The target was a DUF3846 domain-containing protein from Prevotella sp.: MATYINTSGLELDVFPNNGEKFTLKELQKLVDGYIERIAMPNGQAMYINEEGKLNDLPWNSKATTILKLHGLIPNDYIVGDVVILSNEEED

The starting design was a minibinder of 90 residues: MSRRVRRVRRLMEEAKRLYEEYIEELERSNVDPKKLNLFKYIAKVLERHGDRIFEHPEELSPDEREDLARRSEKFLRAFFKVLEELLAAR

Structure prediction before any mutation:
Amino acid sequence: MATYINTSGLELDVFPNNGEKFTLKELQKLVDGYIERIAMPNGQAMYINEEGKLNDLPWNSKATTILKLHGLIPNDYIVGDVVILSNEEED
Amino acid sequence: MSRRVRRVRRLMEEAKRLYEEYIEELERSNVDPKKLNLFKYIAKVLERHGDRIFEHPEELSPDEREDLARRSEKFLRAFFKVLEELLAAR
Repeated sequence: MATYINTSGLELDVFPNNGEKFTLKELQKLVDGYIERIAMPNGQAMYINEEGKLNDLPWNSKATTILKLHGLIPNDYIVGDVVILSNEEED
Repeated sequence: MSRRVRRVRRLMEEAKRLYEEYIEELERSNVDPKKLNLFKYIAKVLERHGDRIFEHPEELSPDEREDLARRSEKFLRAFFKVLEELLAAR
């Protein structure tokens, strides 16, 4: 089970179609574009739209706060929709 | 290695050199902080793409490598455009 977070602060539980691991295409659909992976503690990763800032996607305040609380992006911010999943569900 | 991949290598090397040359000056200047953030973001993406295309070639099929190189050209064009704008504004 993974957590989808959009730029309006909506959080949804999402599941891989095969019940085990998210495919590349599933992750791309969730973030609406090509993906960038950001490693997180506790065996997790956040996937974001790698072209988000080039395409001027809106700020994602929840995603930004989550990463800043882990000390991961002290002088940066996240844009666009994101998904957080465990490494066990990564392909 | 395709003509695109060779061109991307040259441009990524040039982008890395220019980034290293100007980043400290730009950080000390009064340039637009959002544009500076975008510049740093583009540079980070180019570094990741370069690592995948050139440092870890066994992890990509030839078609995947070509596709990543093609996508990197978008970031390279943005890099040089944003750098030009930042330098003009300092």

The site on the target was largely acidic. Its loops supplied Y34, E50, E51, D56, N75, D76 and Y77, a strand supplied E36, and K53, L54 and N55 were helical. All structures and effects on binding described here were predicted by a model, not measured in a laboratory.

On the binder's second helix, N37 hydrogen-bonded to target K53 and D76, L38 and Y41 lay against K53, and I42 met L54. Further along, binder R48 paired with target E36, and H49 hydrogen-bonded to E50. On the third helix, binder R71 and K74 formed salt bridges with target E50 and E51 respectively, while F75 covered both glutamates and L54.

Trial 1 changed the binder's I to M at position 42 and A to S at position 78, for a large predicted loss. I42 had rested on target L54, which A78 only grazed. The variant could not be placed reliably on the target. A disturbed nonpolar contact is a plausible cause, though either mutation could be responsible.

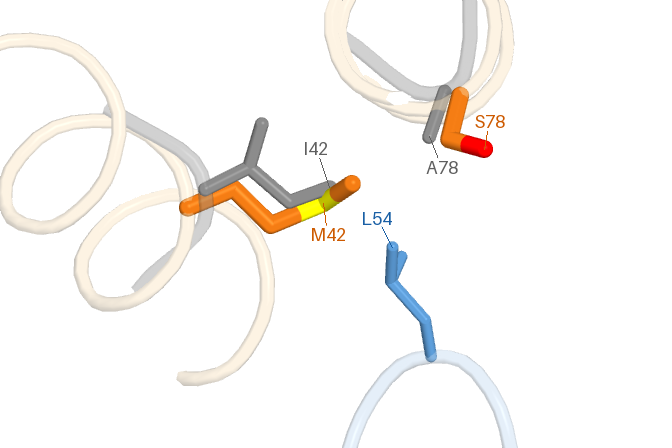
I to M at 42 and A to S at 78 near target L54, overlaid on the earlier pose, with old side chains gray, new ones orange and target residues blue. Each close-up shows one of several predicted models, with close polar atoms joined by dashes; some don't hold up in repeat predictions, and the text doesn't count them.

Trial 2 changed D to N at position 67, and predicted binding was improved. D67, on the third helix, had no stable target contact, and N67 only brushed target Y34. So light a touch explains little, but removing a negative charge may have suited the acidic site. The mutation was carried forward.

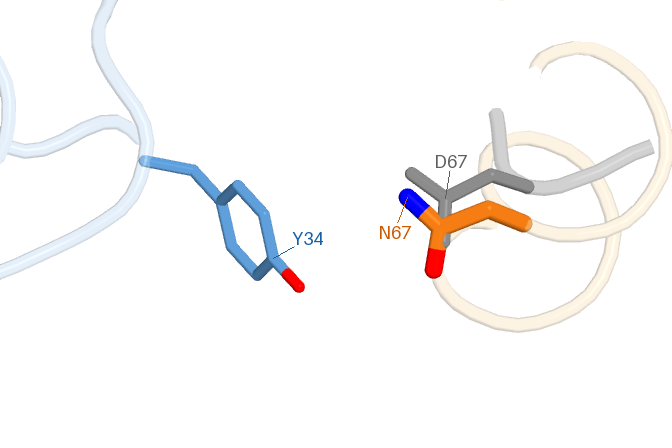
D to N at 67, beside target Y34.

Trial 3, R to K at position 71, greatly underperformed the best design so far in silico. R71 had leaned on target Y34 while pairing with E50, and with lysine no dependable binding arrangement emerged. Since the charge was preserved, arginine's reach and flat guanidinium group probably mattered.

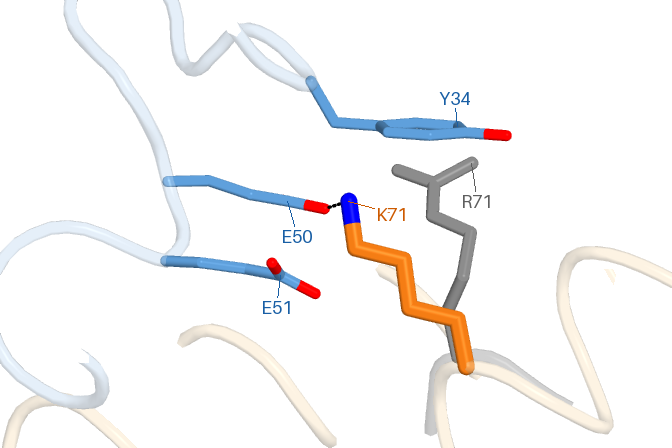
R to K at 71, with target Y34, E50 and E51.

Trial 4 combined Y to R at position 41 with F to N at position 75, and the predicted effect was strongly negative. In the best design so far, Y41 hydrogen-bonded to target E36 and the E50 backbone, and F75 covered target E50, E51 and L54. The variant's placement was uncertain, perhaps because two broad aromatic surfaces vanished together.

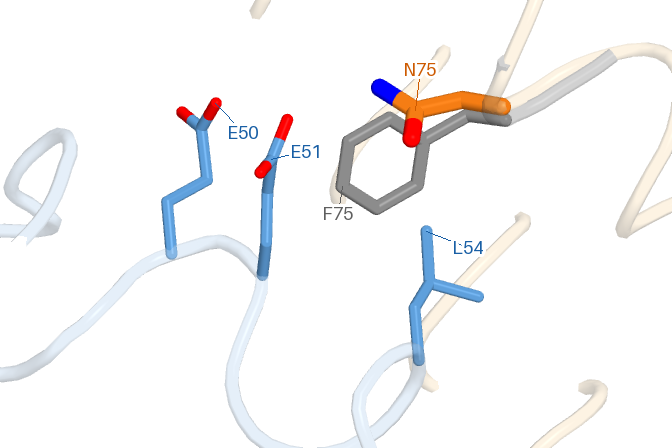
F to N at 75, overlaid on the earlier pose, with target E50, E51 and L54.

Trial 5 changed Y to S at position 41 and R to Q at position 71. Predicted binding was sharply reduced, and no reliable complex emerged. Serine is probably too short to reach the tyrosine's partners, and glutamine cannot form a salt bridge with target E50, but this trial did not separate the two effects.

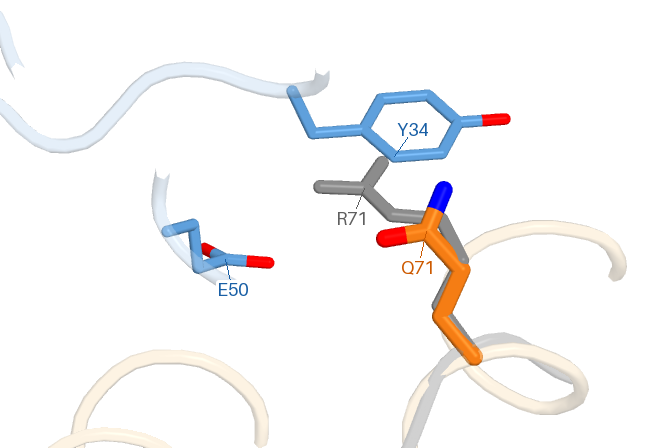
R to Q at 71, overlaid on the earlier pose, with target Y34 and E50.

Trial 6, H to W at position 49 with A to L at position 78, gave a large predicted loss. H49 had hydrogen-bonded to target E50, and A78 by now sat against target L54. Both replacements are bulkier, so crowding is possible, although the modelled complex was too uncertain to show it.

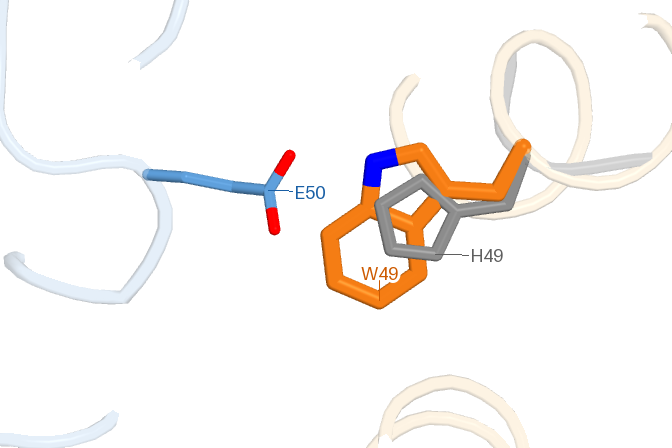
H to W at 49, overlaid on the earlier pose, with target E50.

Trial 7 changed P to E at position 62 and left predicted binding essentially unchanged. Neither side chain made lasting contact with the target from this part of the third helix, which fits the neutral result. The mutation was not kept.

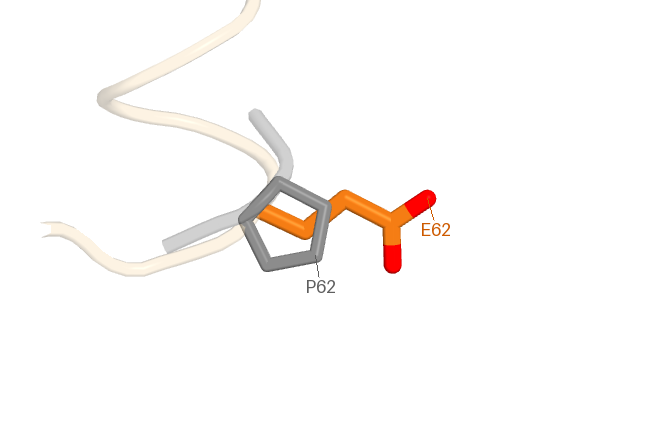
P to E at 62, with no target residue near enough to draw.

In trial 8, Y to K at position 41 had a strongly negative predicted effect. Besides making its hydrogen bonds, Y41 had lain against target E36 and K53, and the lysine variant found no convincing placement. A flexible, charged chain probably substitutes poorly for a ring, especially beside the positive K53.

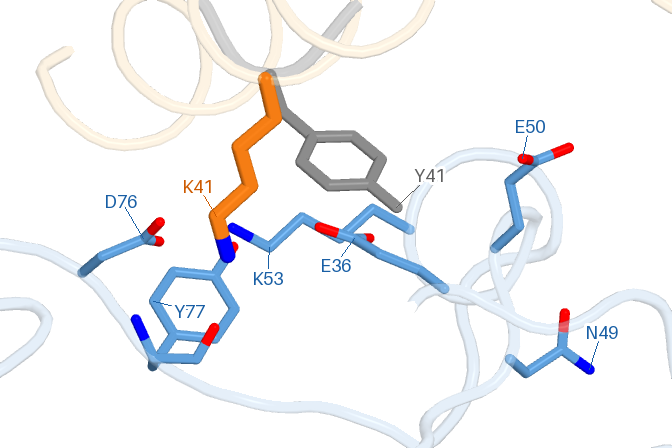
Y to K at 41, overlaid on the earlier pose, with target residues including E36, E50 and K53.

Trial 9 changed R to Q at position 71 alone, and the variant underperformed by a wide margin in silico. Q71 still met target Y34, but the salt bridge to E50 became a hydrogen bond, and binder I42 lost target L54. Together with trial 3, this suggested that the position needed both arginine's charge and its shape.

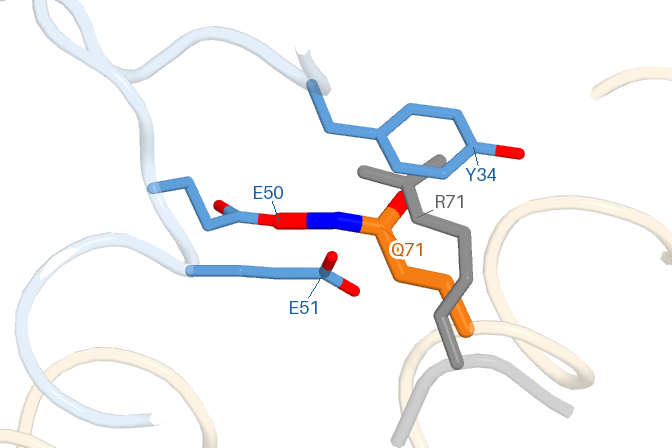
R to Q at 71, with target Y34, E50 and E51.

Trial 10, K to N at position 74, greatly reduced predicted binding. K74 had paired with target E51 and lain along L54, whereas the shorter, neutral asparagine scarcely reached either. Binder V45 also lost its packing against target E50, and R48 its salt bridge to that residue, suggesting that the disturbance spread to the second helix.

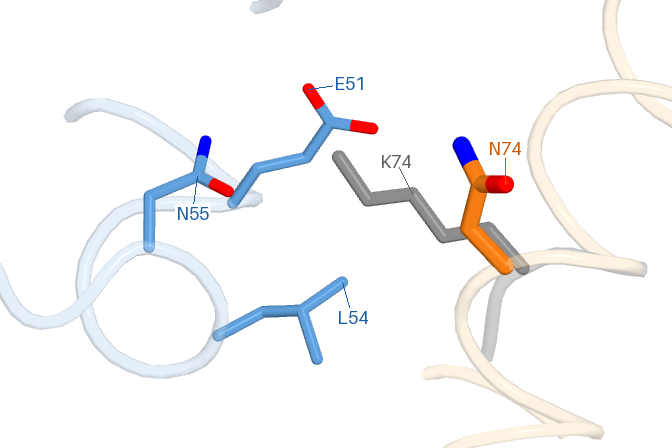
K to N at 74, with target E51, L54 and N55.

Trial 11 paired H to R at position 49 with F to W at position 75, for a large predicted loss. R49 gained a salt bridge to target E50, and binder R70 a hydrogen bond to target Y34. However, W75 kept only L54 of the phenylalanine's partners, binder N37 lost its hydrogen bonds to target K53 and D76, and L38 left K53. The new contacts apparently could not make up for the old.

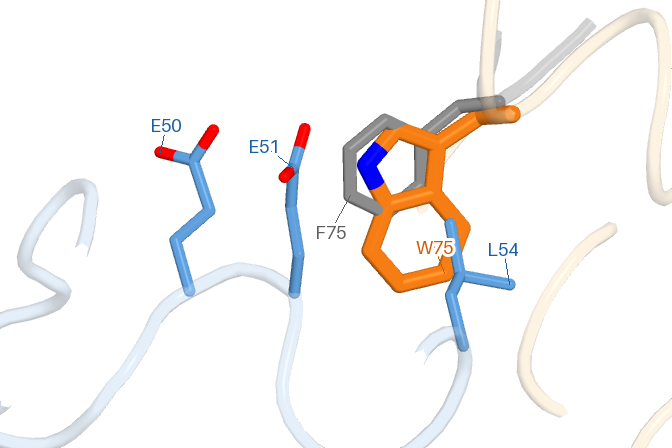
F to W at 75, with target E50, E51 and L54.

Trial 12 changed N to P at position 37 and L to H at position 38, and predicted binding fell steeply. Both original residues had held target K53, with N37 also reaching D76 and Y77. The variant had no trustworthy pose. Proline lacks asparagine's side-chain amide and can disturb a helix, though the histidine may also have contributed.

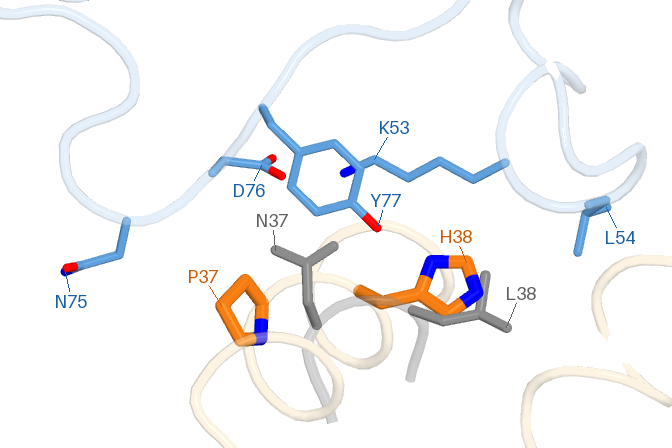
N to P at 37 and L to H at 38, with target residues including K53, D76 and Y77.

Trial 13, K to L at position 44 with K to E at position 74, underperformed severely in silico. K44 had only skimmed target E36 and D76, while K74 had paired with E51. The new contacts could not be established, but repulsion between binder E74 and target E51 is a reasonable suspect.

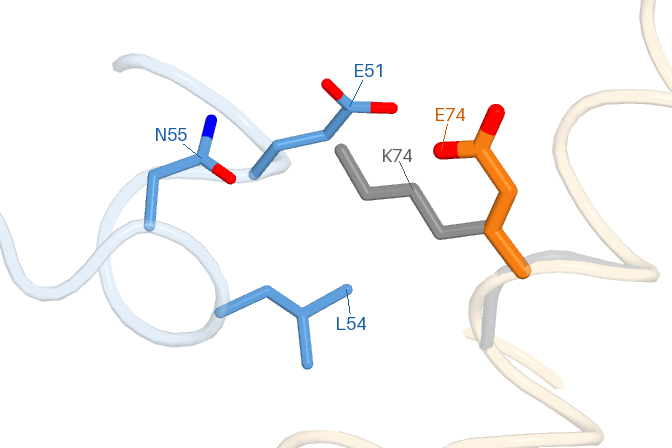
K to E at 74, overlaid on the earlier pose, with target E51, L54 and N55.

Trial 14 changed K to Q at position 40 and Y to H at position 41, for a predicted gain. Position 40 had no persistent target contact before or after. H41 kept the hydrogen bond to the target's E50 backbone and the packing against K53 but gave up E36, and binder I42 loosened from target L54. A compact polar ring may fit well here, yet the contacts did not explain the gain, and neither mutation was tested alone. Both were carried forward.

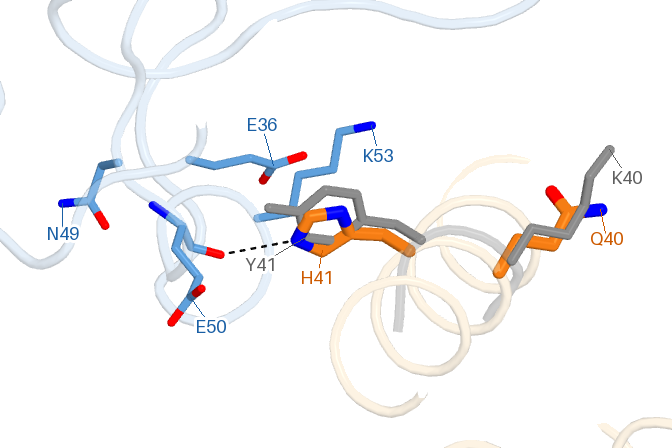
Y to H at 41 and K to Q at 40, with target E36, N49, E50 and K53.

Trial 15, F to L at position 75, reduced predicted binding relative to the new best design so far. Leucine made only glancing contact with target E50 and L54 and none with E51. Hydrophobicity alone seemed insufficient without the breadth of the ring.

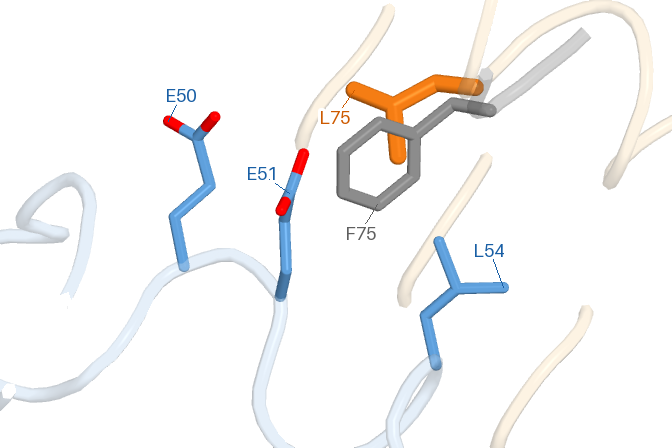
F to L at 75, with target E50, E51 and L54.

Trial 16 changed N to L at position 37 and K to F at position 74, with a strongly negative predicted effect. Both new side chains still touched the target, and binder I42 and A78 gained packing against target L54. Gone were N37's hydrogen bonds to target K53, D76 and Y77, K74's salt bridge to E51, and another between binder K34 and target D56. Nonpolar contact appeared a poor exchange for these polar pairings.

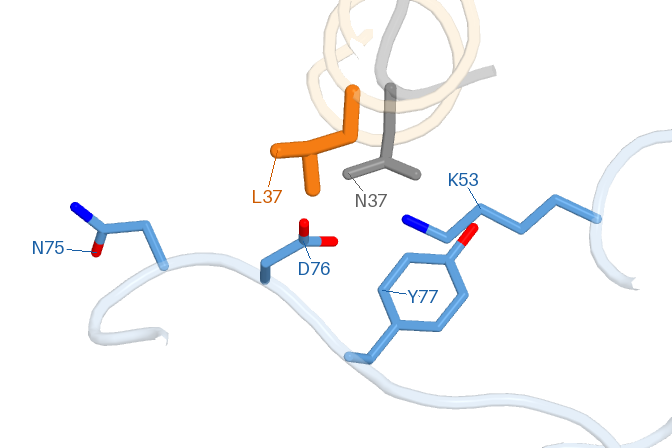
N to L at 37, with target K53, N75, D76 and Y77.

In trial 17, K to H at position 34 and H to Y at position 49 produced a large predicted loss. Position 34 gave up its salt bridge to target D56 and merely brushed Y77. Y49 preserved the histidine's contacts with target E50, but binder F75 lost its own. Either mutation could account for the result.

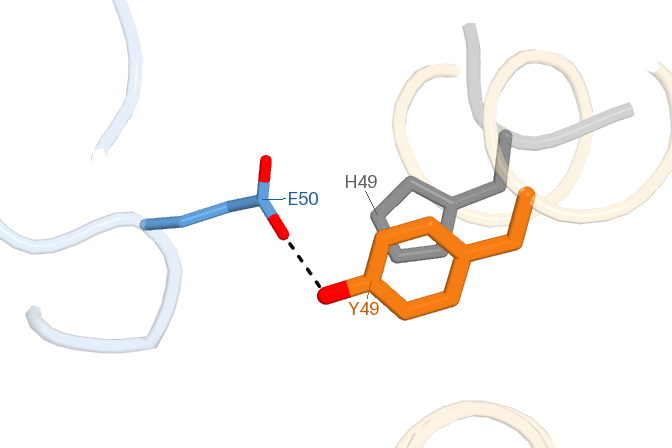
H to Y at 49, with target E50.

Trial 18 changed K to R at position 34 and I to A at position 42, and predicted binding was about the same. The salt bridge to target D56 disappeared, and binder positions 42 and 74 lost contact with target L54, while N67 gained a hydrogen bond to target Y34. The D56 bridge therefore seemed dispensable, or at least replaceable. Neither mutation was kept.

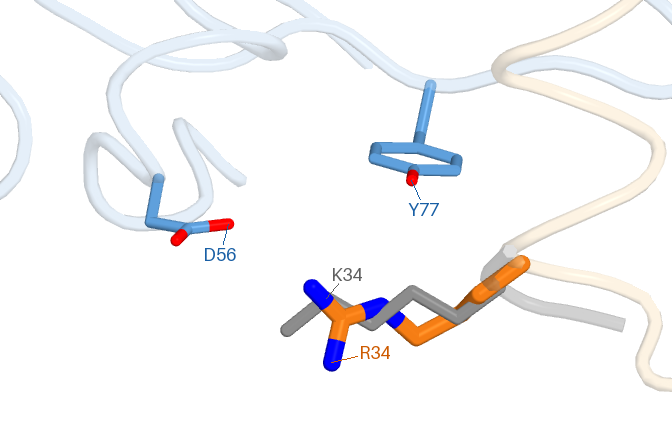
K to R at 34, with target D56 and Y77.

Trial 19, F to H at position 75, underperformed in silico. H75 met target E50 and L54 but not E51. Binder I42 and A78 settled against L54, while H41 lost its hydrogen bond to the E50 backbone and R48 its salt bridge to E50. The smaller, more polar ring may have shifted how the helices sat.

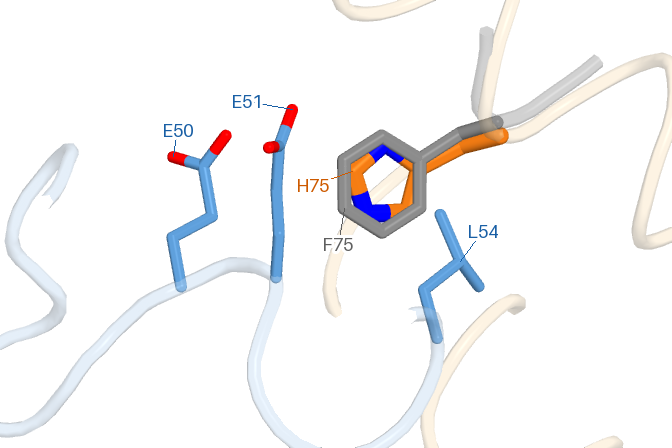
F to H at 75, with target E50, E51 and L54.

The best design overall came from trial 14 and carried K to Q at position 40, Y to H at position 41 and D to N at position 67. It far outperformed the starting design in silico, with a confidently modelled interface: MSRRVRRVRRLMEEAKRLYEEYIEELERSNVDPKKLNLFQHIAKVLERHGDRIFEHPEELSPDERENLARRSEKFLRAFFKVLEELLAAR

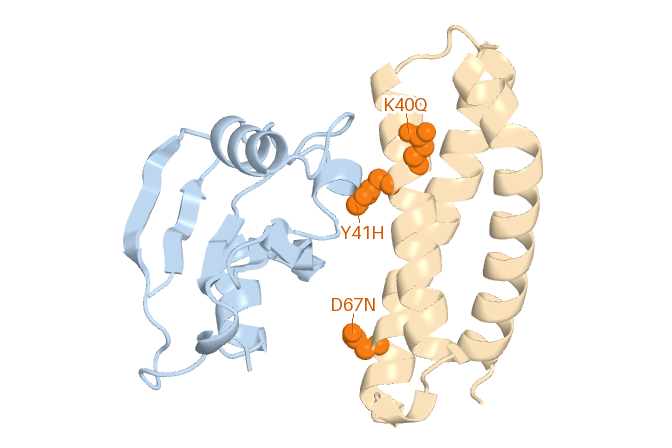
The final complex, with the target pale blue, the binder pale orange and side chains that differ from the start as orange spheres.

Against this target, the predictions favored a binder that surrounded E50 and answered the acidic surface with well-placed positive charges. On the binder's third helix, that meant arginine at 71 for target Y34 and E50, lysine at 74 for E51, and phenylalanine at 75 across E50, E51 and L54, with neutral asparagine preferred to aspartate at 67. On the second helix, it meant a hydrogen-bonding ring at 41, histidine or tyrosine, against target K53 and the E50 backbone. Binder N37, L38 and H49 also looked worth keeping, though they were changed only in paired mutations, while V45 and R48 contacted target E50 but were never varied.

Binder positions 34, 40, 42 and 62 each tolerated at least one substitution. The predictions argued against lysine at 41 or 71, removing the positive charge at 71 or 74, shrinking the side chain at 75, and trading the interface's hydrogen bonds and salt bridges for nonpolar bulk.